# Side-chain swaps in a minibinder against a chromophore lyase

The target was a chromophore lyase from Cyclobacteriaceae, possibly a single domain of that protein. Its binding site combined an acidic helix and adjoining loop with a patch rich in histidines and hydrophobic residues.

Target sequence: MKKTVFFLLFILSISSFALAQERILEPLKVSQIRGINVFGKPVDNQTRCVHWHSDLDIIAIKFKCCDKYYPCFSCHEEEADHEHQVWPKTEFDQKAILCGVCGTELGIQEYMNSNNTCPKCQSAFNPGCSKHYHLYFETDPKQ

Starting 63-residue minibinder: QPPYPFPLPYDEMTEQQAQEYIQYLQRKIQEQQRQGNQGEVRRARRRLRRAQERLRELRRQQQ

Structure prediction before any mutation:
């Protein structure tokens, strides 16, 4: 009889512990990375965020519309009370990509030509970001 | 449950994703209004308009 009561209490404890483990990534309280302000919801010191936090999600992008670094489009859209704007091709020499590993800033054209690799620290960038260039930078019309 | 964290790039949303995001934003607006968070309400209404525009675009493509 006492063993049955302990077994039921143990099951209830496991259920409570499992519910507590539903907690998700929390944003950092300090939003500076290598002395550069990164807005939105970064979750580590390499610009991973609550939306995208794979090992390769290590860049932040400066938005033309507000001149602020965000880890991703979703971070910007959650904070912005303005429409986003893209960098025109005439400004592709502007520094607008932050490497979250080493803190170097890349020009837009330099980033596009980087083969998804930081030229300073050799950290790999997420190659899937090129599918989203049109959210940040002027692109040619698609066929 | 959506497979991706919201928001997504609007031009990449499917009709179902746009509908789910619209419902999420409508609930968020009501909650933020009750809390008196006018900045959050304004920001969420902007995103709601963009998601509704995406949904209308998708429905035009299905003619």
């Amino acid at each position: 009889m006492k063993k049955t009561v302990f077994f039921l209490l143990f099951i209830l404890s496991i259920s409570s512990f499992a519910l507590a483990q539903e907690r998700i990534l929390e944003p950092l309280k300090v939003s500076q990375i290598r002395g550069i302000n990164v807005f939105g919801k970064p979750v580590d010191n390499q610009t991973r965020c609550v939306h995208w936090h794979s090992d390769l999600d290590i860049i932040a992008i400066k938005f033309k519309c507000c001149d602020k670094y965000y880890p991703c489009f979703s971070c910007h859209e959650e904070e912005a009370d303005h429409e986003h704007q893209v960098w025109p091709k005439t400004e592709f020499d502007q520094k607008a990509i932050l490497c979250g590993v080493c803190g170097t800033e890349l020009g837009i054209q330099e980033y596009m030509n980087s083969n998804n690799t930081c030229p300073k620290c050799q950290s790999a960038f997420n190659p899937g970001c090129s599918k989203h260039y049109h959210l940040y930078f002027e692109t040619d019309p698609k066929q | 449950q959506p497979p991706y964290p919201f928001p997504l790039p609007y031009d990449e949303m499917t009709e179902q994703q746009a509908q789910e995001y619209i419902q999420y934003l409508q609930r968020k607006i009501q909650e933020q209004q009750r809390q008196g968070n006018q900045g959050e309400v304004r920001r969420a209404r902007r995103r709601l308009r963009r998601a509704q525009e995406r949904l209308r675009e998708l429905r035009r493509q299905q003619q």

Structures and outcomes alike were computed rather than measured, so every effect rests on a modelled interface.

The binder's N-terminal loop lay along target residues including Phe73, Ser74, His132 and Leu135, while arginines on its second helix faced the target's acidic stretch from Glu77 to Glu83. Each design was built from, and compared with, the best one so far, called the reference. Swaps always refer to the binder.

## Design 1: R47K

Binder Arg47, on helix 2, packed against target Glu77 and Glu78. When R47K was introduced, the predicted verdict for binding was impairment. No reliable pose emerged. Lysine retains the charge, which suggested that arginine's reach or broad guanidinium group mattered too.

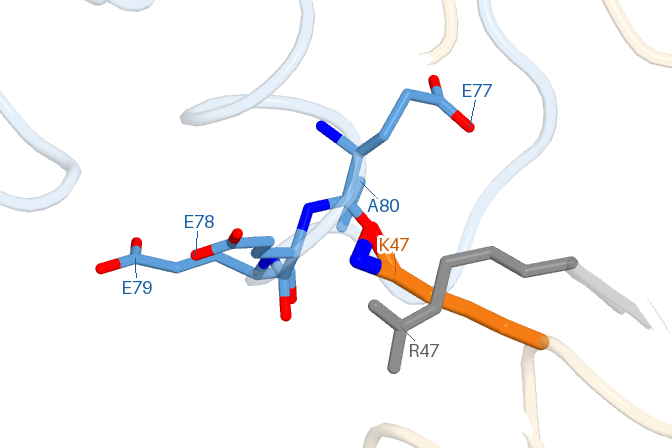
R47K beside target Glu77 and Glu78, with the old side chain gray, the new one orange and target residues blue. Dashes in these pictures mark polar contacts in a single prediction; some don't hold up in repeat predictions, and the text doesn't count them.

## Design 2: L8S, E12Q and R50Y

In the binder loop, Leu8 had no stable contact and Glu12 hydrogen-bonded to and packed against target His132. Arg50 on helix 2 formed a salt bridge with target Glu83. With these swaps, the modelled hold on the target loosened. The binder could not be placed confidently, and although losing the salt bridge was a plausible cause, no swap was isolated.

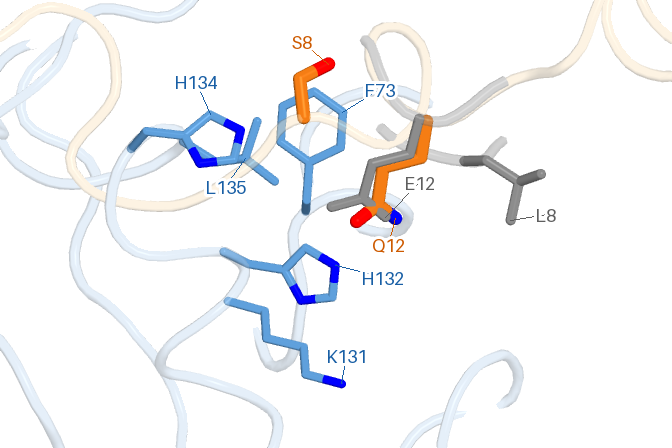
E12Q and L8S, overlaid on the reference pose near target Phe73, His132 and Leu135.

## Design 3: P9I, Y21F and R43K

Loop residue Pro9 rested on target Leu135, Tyr21 on helix 1 made no steady contact, and Arg43 on helix 2 lay against target Glu79, Ala80 and Asp81. The swaps rendered the binder less sticky in the prediction. Its pose was uncertain, leaving no contacts to explain why.

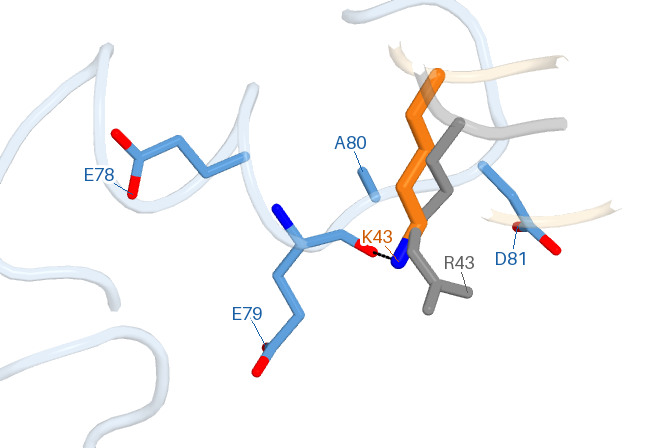
R43K beside target Glu79, Ala80 and Asp81.

## Design 4: L8I

Binder Leu8 had no lasting target contact. Relative to the reference, L8I weakened the predicted association and gave no dependable pose. Isoleucine branches nearer the backbone, so it may have disturbed the loop between Pro7 and Pro9.

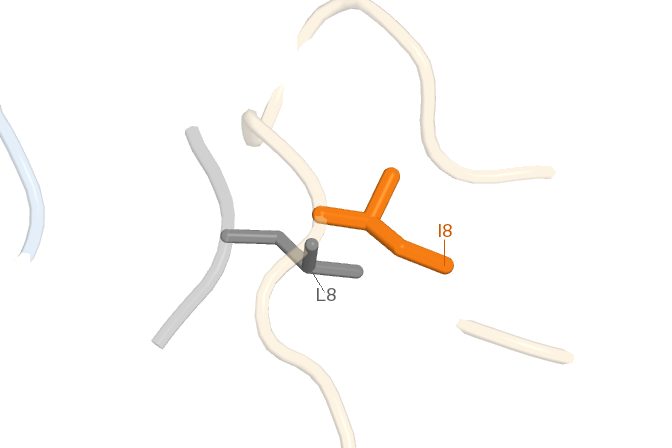
L8I, with no target residue close enough to be drawn.

## Design 5: Y10V

Tyr10 in the binder loop packed against target Phe73 and Glu77 and hydrogen-bonded to the latter. Y10V was predicted to weaken the interaction, and the placement became uncertain. Valine, lacking both ring and hydroxyl, probably could not serve a spot that was partly aromatic and partly acidic.

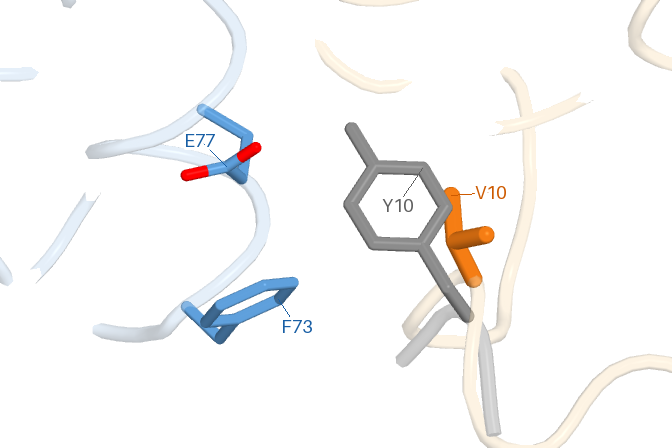
Y10V, overlaid on the reference pose near target Phe73 and Glu77.

## Design 6: R43K

Binder Arg43 lay against target Glu79, Ala80 and Asp81. Once R43K was introduced alone, the design became a tighter predicted binder and the new reference. Lys43 touched the same residues, so the contacts did not explain the gain. A slimmer cation may have fitted this acidic edge more easily.

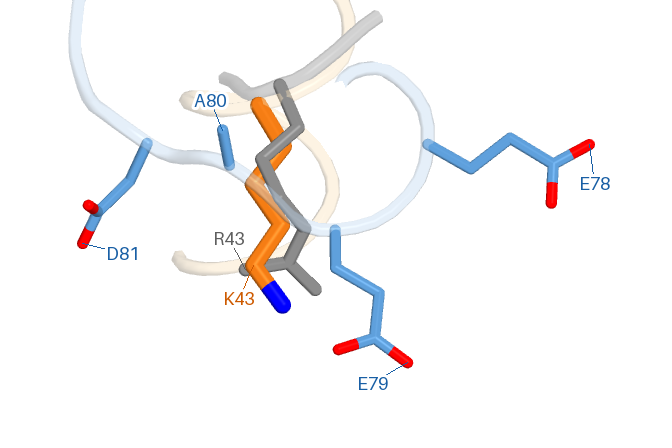
R43K beside target Glu79, Ala80 and Asp81.

## Design 7: L8I, P9I and R45E

Binder Leu8 now grazed target Phe73, Pro9 packed against Phe73 and Leu135, and Arg45 on helix 2 had no steady partner. The computed verdict for these swaps was improvement, and all three were carried forward.

Ile8 packed against target Ser74 and Glu78 and took over the backbone hydrogen bond to Ser74 from binder Pro7, which now met target Trp52. Ile9 lay on target His132 and Leu135. Glu45 made no steady contact, and binder Arg50 lost its salt bridge. The loop seemed to have shifted into a better fit, though no single swap could be credited. L8I had been unfavorable alone, so its effect apparently depended on context.

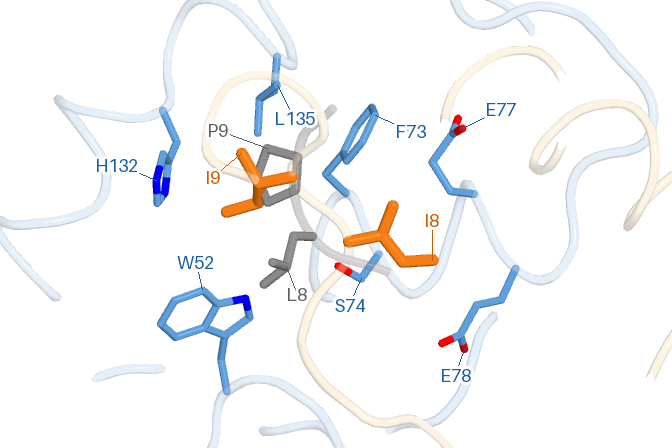
P9I and L8I beside target Ser74, Glu78, His132 and Leu135.

## Design 8: Y4Q

Tyr4 in the binder loop only brushed target Val50. With Y4Q, the predicted hold was essentially unchanged, and the reference stayed. Gln4 found no steady partner, and binder Arg47 lost its packing on target Glu77. The ring at position 4 seemed to contribute little.

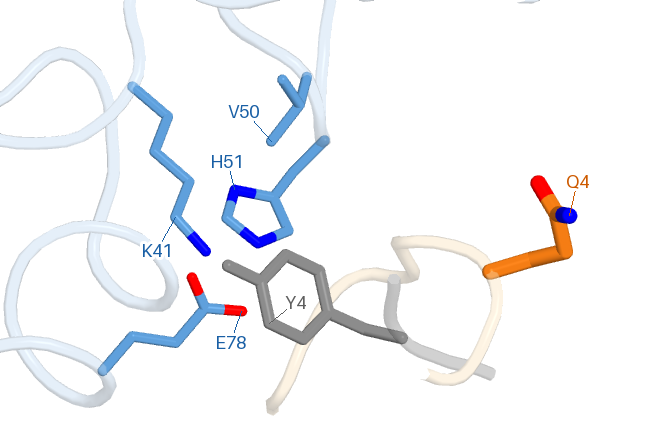
Y4Q near target Lys41, Val50 and His51.

## Design 9: Y4M, I9M and R47N

Binder Tyr4 skimmed target Val50, and Ile9 lay on His132 and Leu135. Arg47 packed against target Glu77 and Glu78 and hydrogen-bonded to the Glu77 backbone. The swaps made the modelled binder far less sticky, with no trustworthy pose. Short, neutral asparagine seemed ill suited to those glutamates, but either methionine could have contributed.

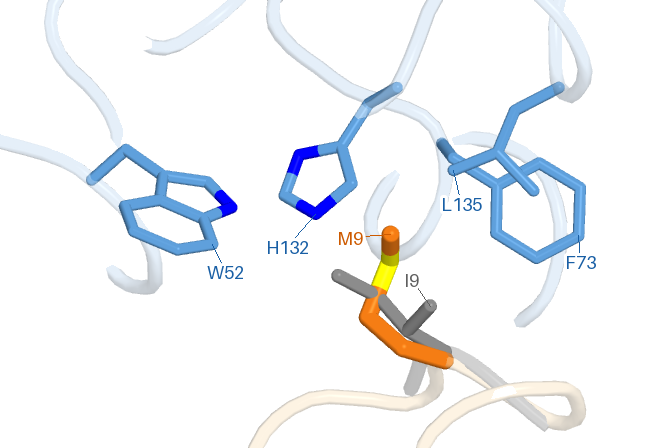
I9M, overlaid on the reference pose near target His132 and Leu135.

## Design 10: P7N, I8N and R46W

Binder Pro7 packed against target His51 and Trp52, and Ile8 against Ser74 and Glu78. Arg46 on helix 2 formed a salt bridge with target Glu77 and hydrogen bonds to the Glu77 and His82 backbones. Relative to the reference, the swaps greatly weakened the predicted association. The pose was unresolved, perhaps because nonpolar loop packing and a charged anchor were removed together.

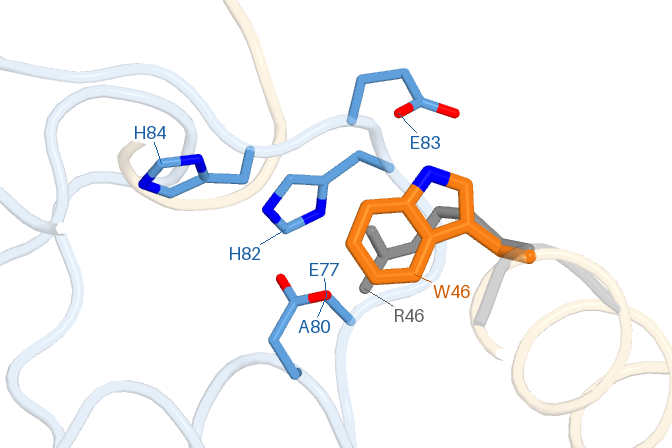
R46W, overlaid on the reference pose near target Glu77, His82 and Glu83.

## Design 11: Y4L, Y10L and R47T

Binder Tyr4 lightly touched target Val50, while Tyr10 and Arg47 both packed against and hydrogen-bonded to Glu77. These swaps were predicted to weaken the interaction severely. No convincing pose remained, plausibly because Glu77 lost both partners at once.

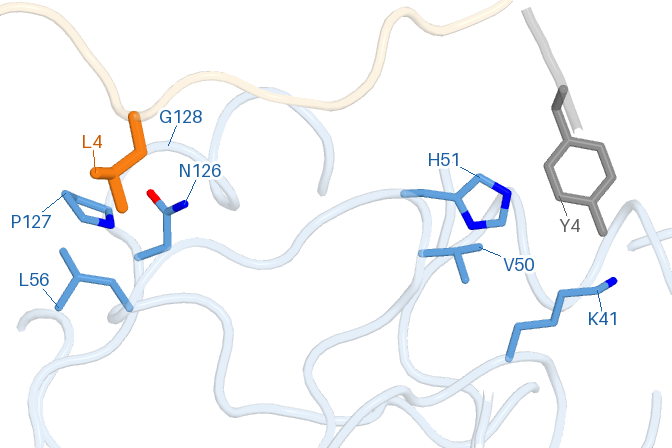
Y4L, overlaid on the reference pose near target Lys41, Val50 and His51.

## Design 12: R34Q, Q38E and R47M

Binder Arg34 on helix 1 and Gln38 on helix 2 had no steady contacts, whereas Arg47 engaged target Glu77 and Glu78. Once swapped, the design became a weaker predicted binder. Met47 preserved the packing but not the hydrogen bond, and Gln34 and Glu38 stayed out of the interface. Each swap also lowered the binder's net charge, a possible handicap at an acidic site.

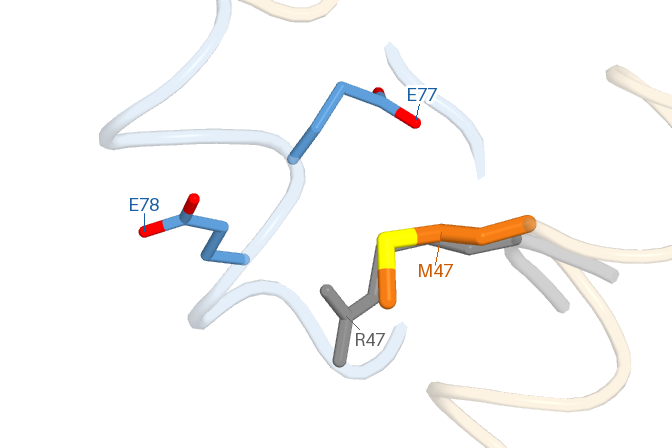
R47M beside target Glu77 and Glu78.

## Design 13: I8H

Binder Ile8 packed against target Ser74 and Glu78, its backbone hydrogen-bonded to Ser74. For I8H, the predicted verdict was severe impairment, without a well-defined pose. A flat, polar ring probably could not reproduce the packing that seated this part of the loop.

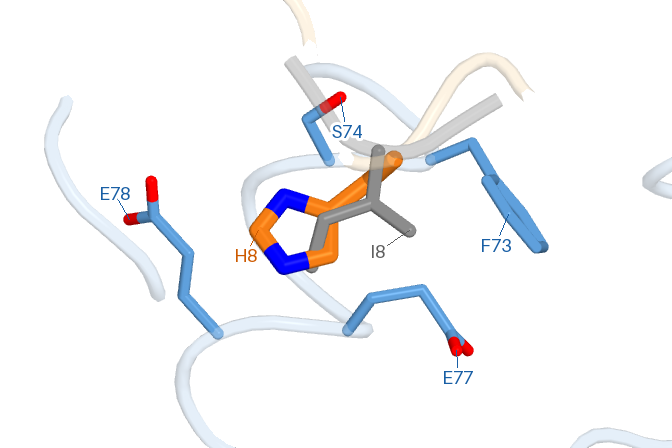
I8H beside target Ser74, Glu77 and Glu78.

## Design 14: P7I

Binder Pro7 rested on target His51 and Trp52. With P7I, the modelled hold tightened greatly, and this design became the reference. Ile7 kept both partners, binder Ile8 added packing on target Glu77, and binder Arg50 regained its salt bridge with target Glu83. Isoleucine may have covered the aromatic rings better while freeing the backbone to settle.

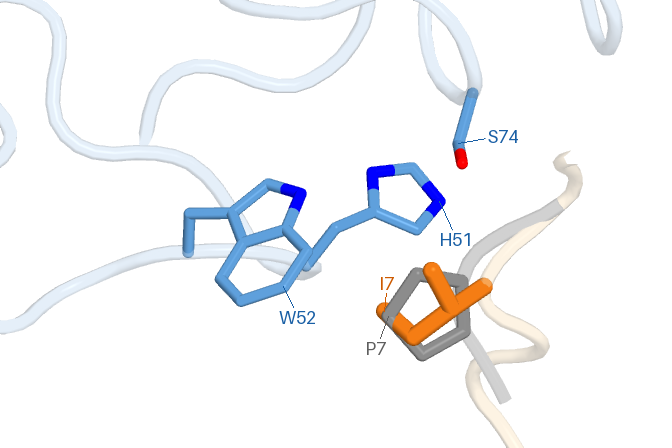
P7I beside target His51, Trp52 and Ser74.

## Design 15: P5W, I7V and I9K

In the binder loop, Pro5 touched target Val50 and His51, Ile7 touched His51 and Trp52, and Ile9 touched His132 and Leu135. The swaps left the binder much less sticky in the prediction and without a secure placement. Added bulk at position 5, reduced bulk at 7 or a charge beside Leu135 could each have spoiled the fit.

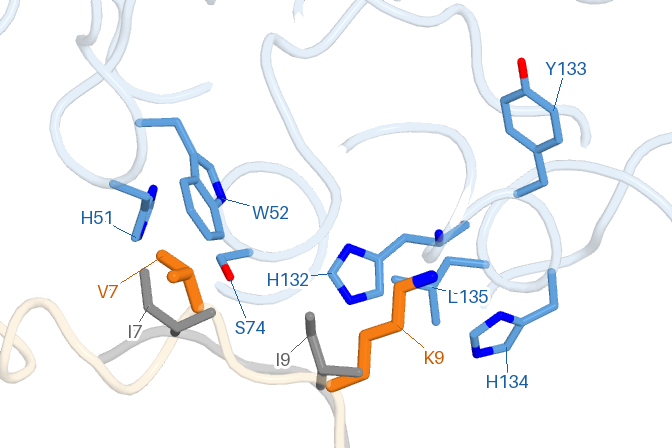
I7V and I9K, overlaid on the reference pose near target His51, Trp52, His132 and Leu135.

## Design 16: R50Q

Binder Arg50 formed a salt bridge with target Glu83. Relative to the reference, R50Q sharply weakened the predicted association, and no reliable pose was found. Neutral glutamine cannot form that ion pair, which suggested that the charge mattered in this arrangement.

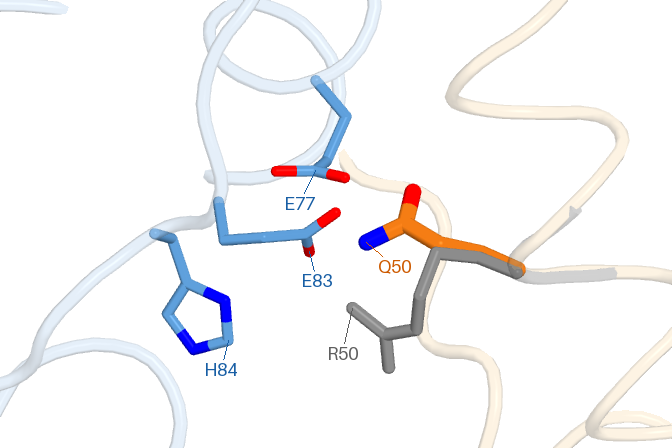
R50Q, overlaid on the reference pose near target Glu77, Glu83 and His84.

## Design 17: I9P

Binder Ile9 packed against target His132 and Leu135. Restoring proline was predicted to weaken the interaction greatly. Pro9 kept both partners, but binder Ile8 lost its packing and hydrogen bond with target Ser74, the bond passing to binder Phe6. Binder Pro5 also left target Val50. Proline's constrained backbone probably pushed the loop out of register.

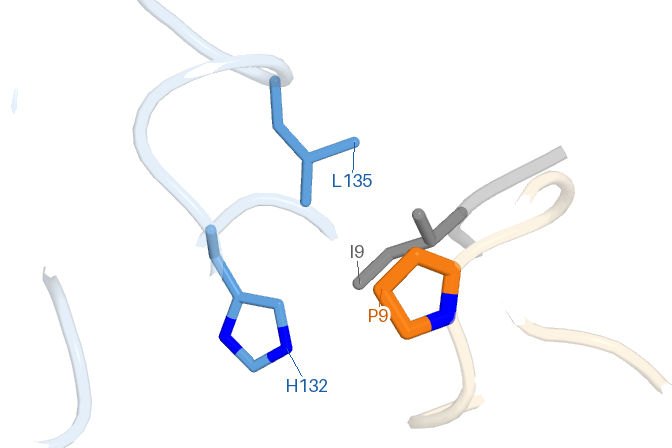
I9P beside target His132 and Leu135.

## Design 18: R47M

Binder Arg47 packed against target Glu77 and Glu78 and hydrogen-bonded to the Glu77 backbone. Once R47M was introduced alone, the design became a far weaker predicted binder. Met47 retained the packing but lacked the hydrogen bond and charge, so filling the space appeared insufficient.

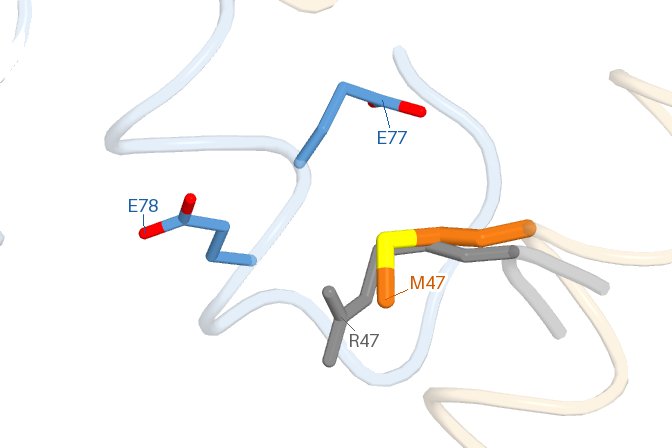
R47M beside target Glu77 and Glu78.

## Design 19: E12Y, K43Y and R47F

Binder Glu12 hydrogen-bonded to target His132, Lys43 lay against Glu79 and Asp81, and Arg47 engaged Glu77 and Glu78. The computed verdict for these swaps was severe impairment, and the pose became uncertain. Replacing two cations with aromatic rings probably suited the acidic surface poorly, although E12Y may have shared the cost.

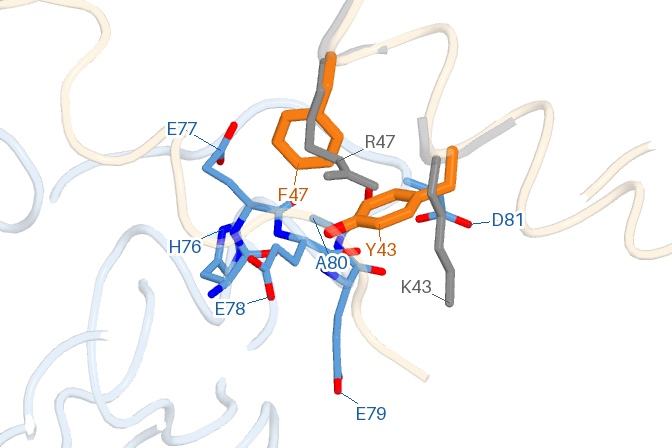
K43Y and R47F, overlaid on the reference pose near target Glu77, Glu78, Glu79 and Asp81.

## The resulting binder

Design 14 was the best overall, carrying P7I, L8I, P9I, R43K and R45E. Its interface was modelled with confidence, and its predicted binding far exceeded that of the start.

Final sequence: QPPYPFIIIYDEMTEQQAQEYIQYLQRKIQEQQRQGNQGEVRKAERRLRRAQERLRELRRQQQ

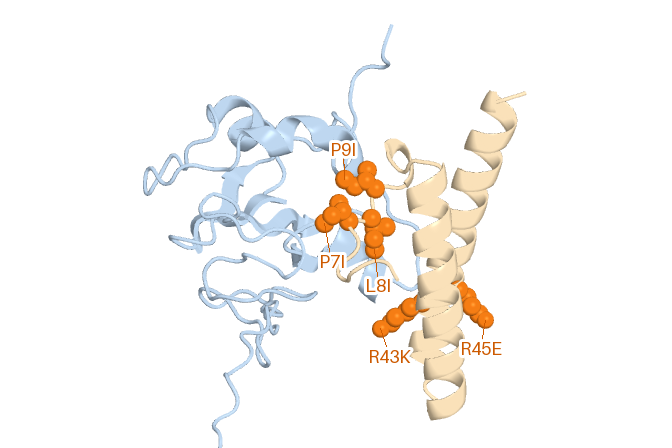
The final complex, with the target pale blue, the binder pale orange and side chains that differ from the start as orange spheres.

## What the target wants from a binder

In the binder loop, the predictions favored isoleucines at positions 7 to 9: Ile7 on target His51 and Trp52, Ile8 on Ser74, Glu77 and Glu78, and Ile9 on His132 and Leu135. They also favored Tyr10, offering a ring to target Phe73 and a hydrogen bond to Glu77. Binder Pro5, Asp11 and Glu12 added contacts but were never swapped alone, while position 4 tolerated glutamine.

On helix 2, the predictions favored positive charge facing the target's acidic stretch: lysine at 43 and arginine at 47 and 50. Binder Arg46 bridged target Glu77 and Glu83, though it was only tested alongside other swaps. The changes to avoid, on this computed evidence, were proline at 7 or 9 in the finished loop, histidine at 8, valine at 10, loss of charge at 47 or 50, and even the conservative lysine at 47.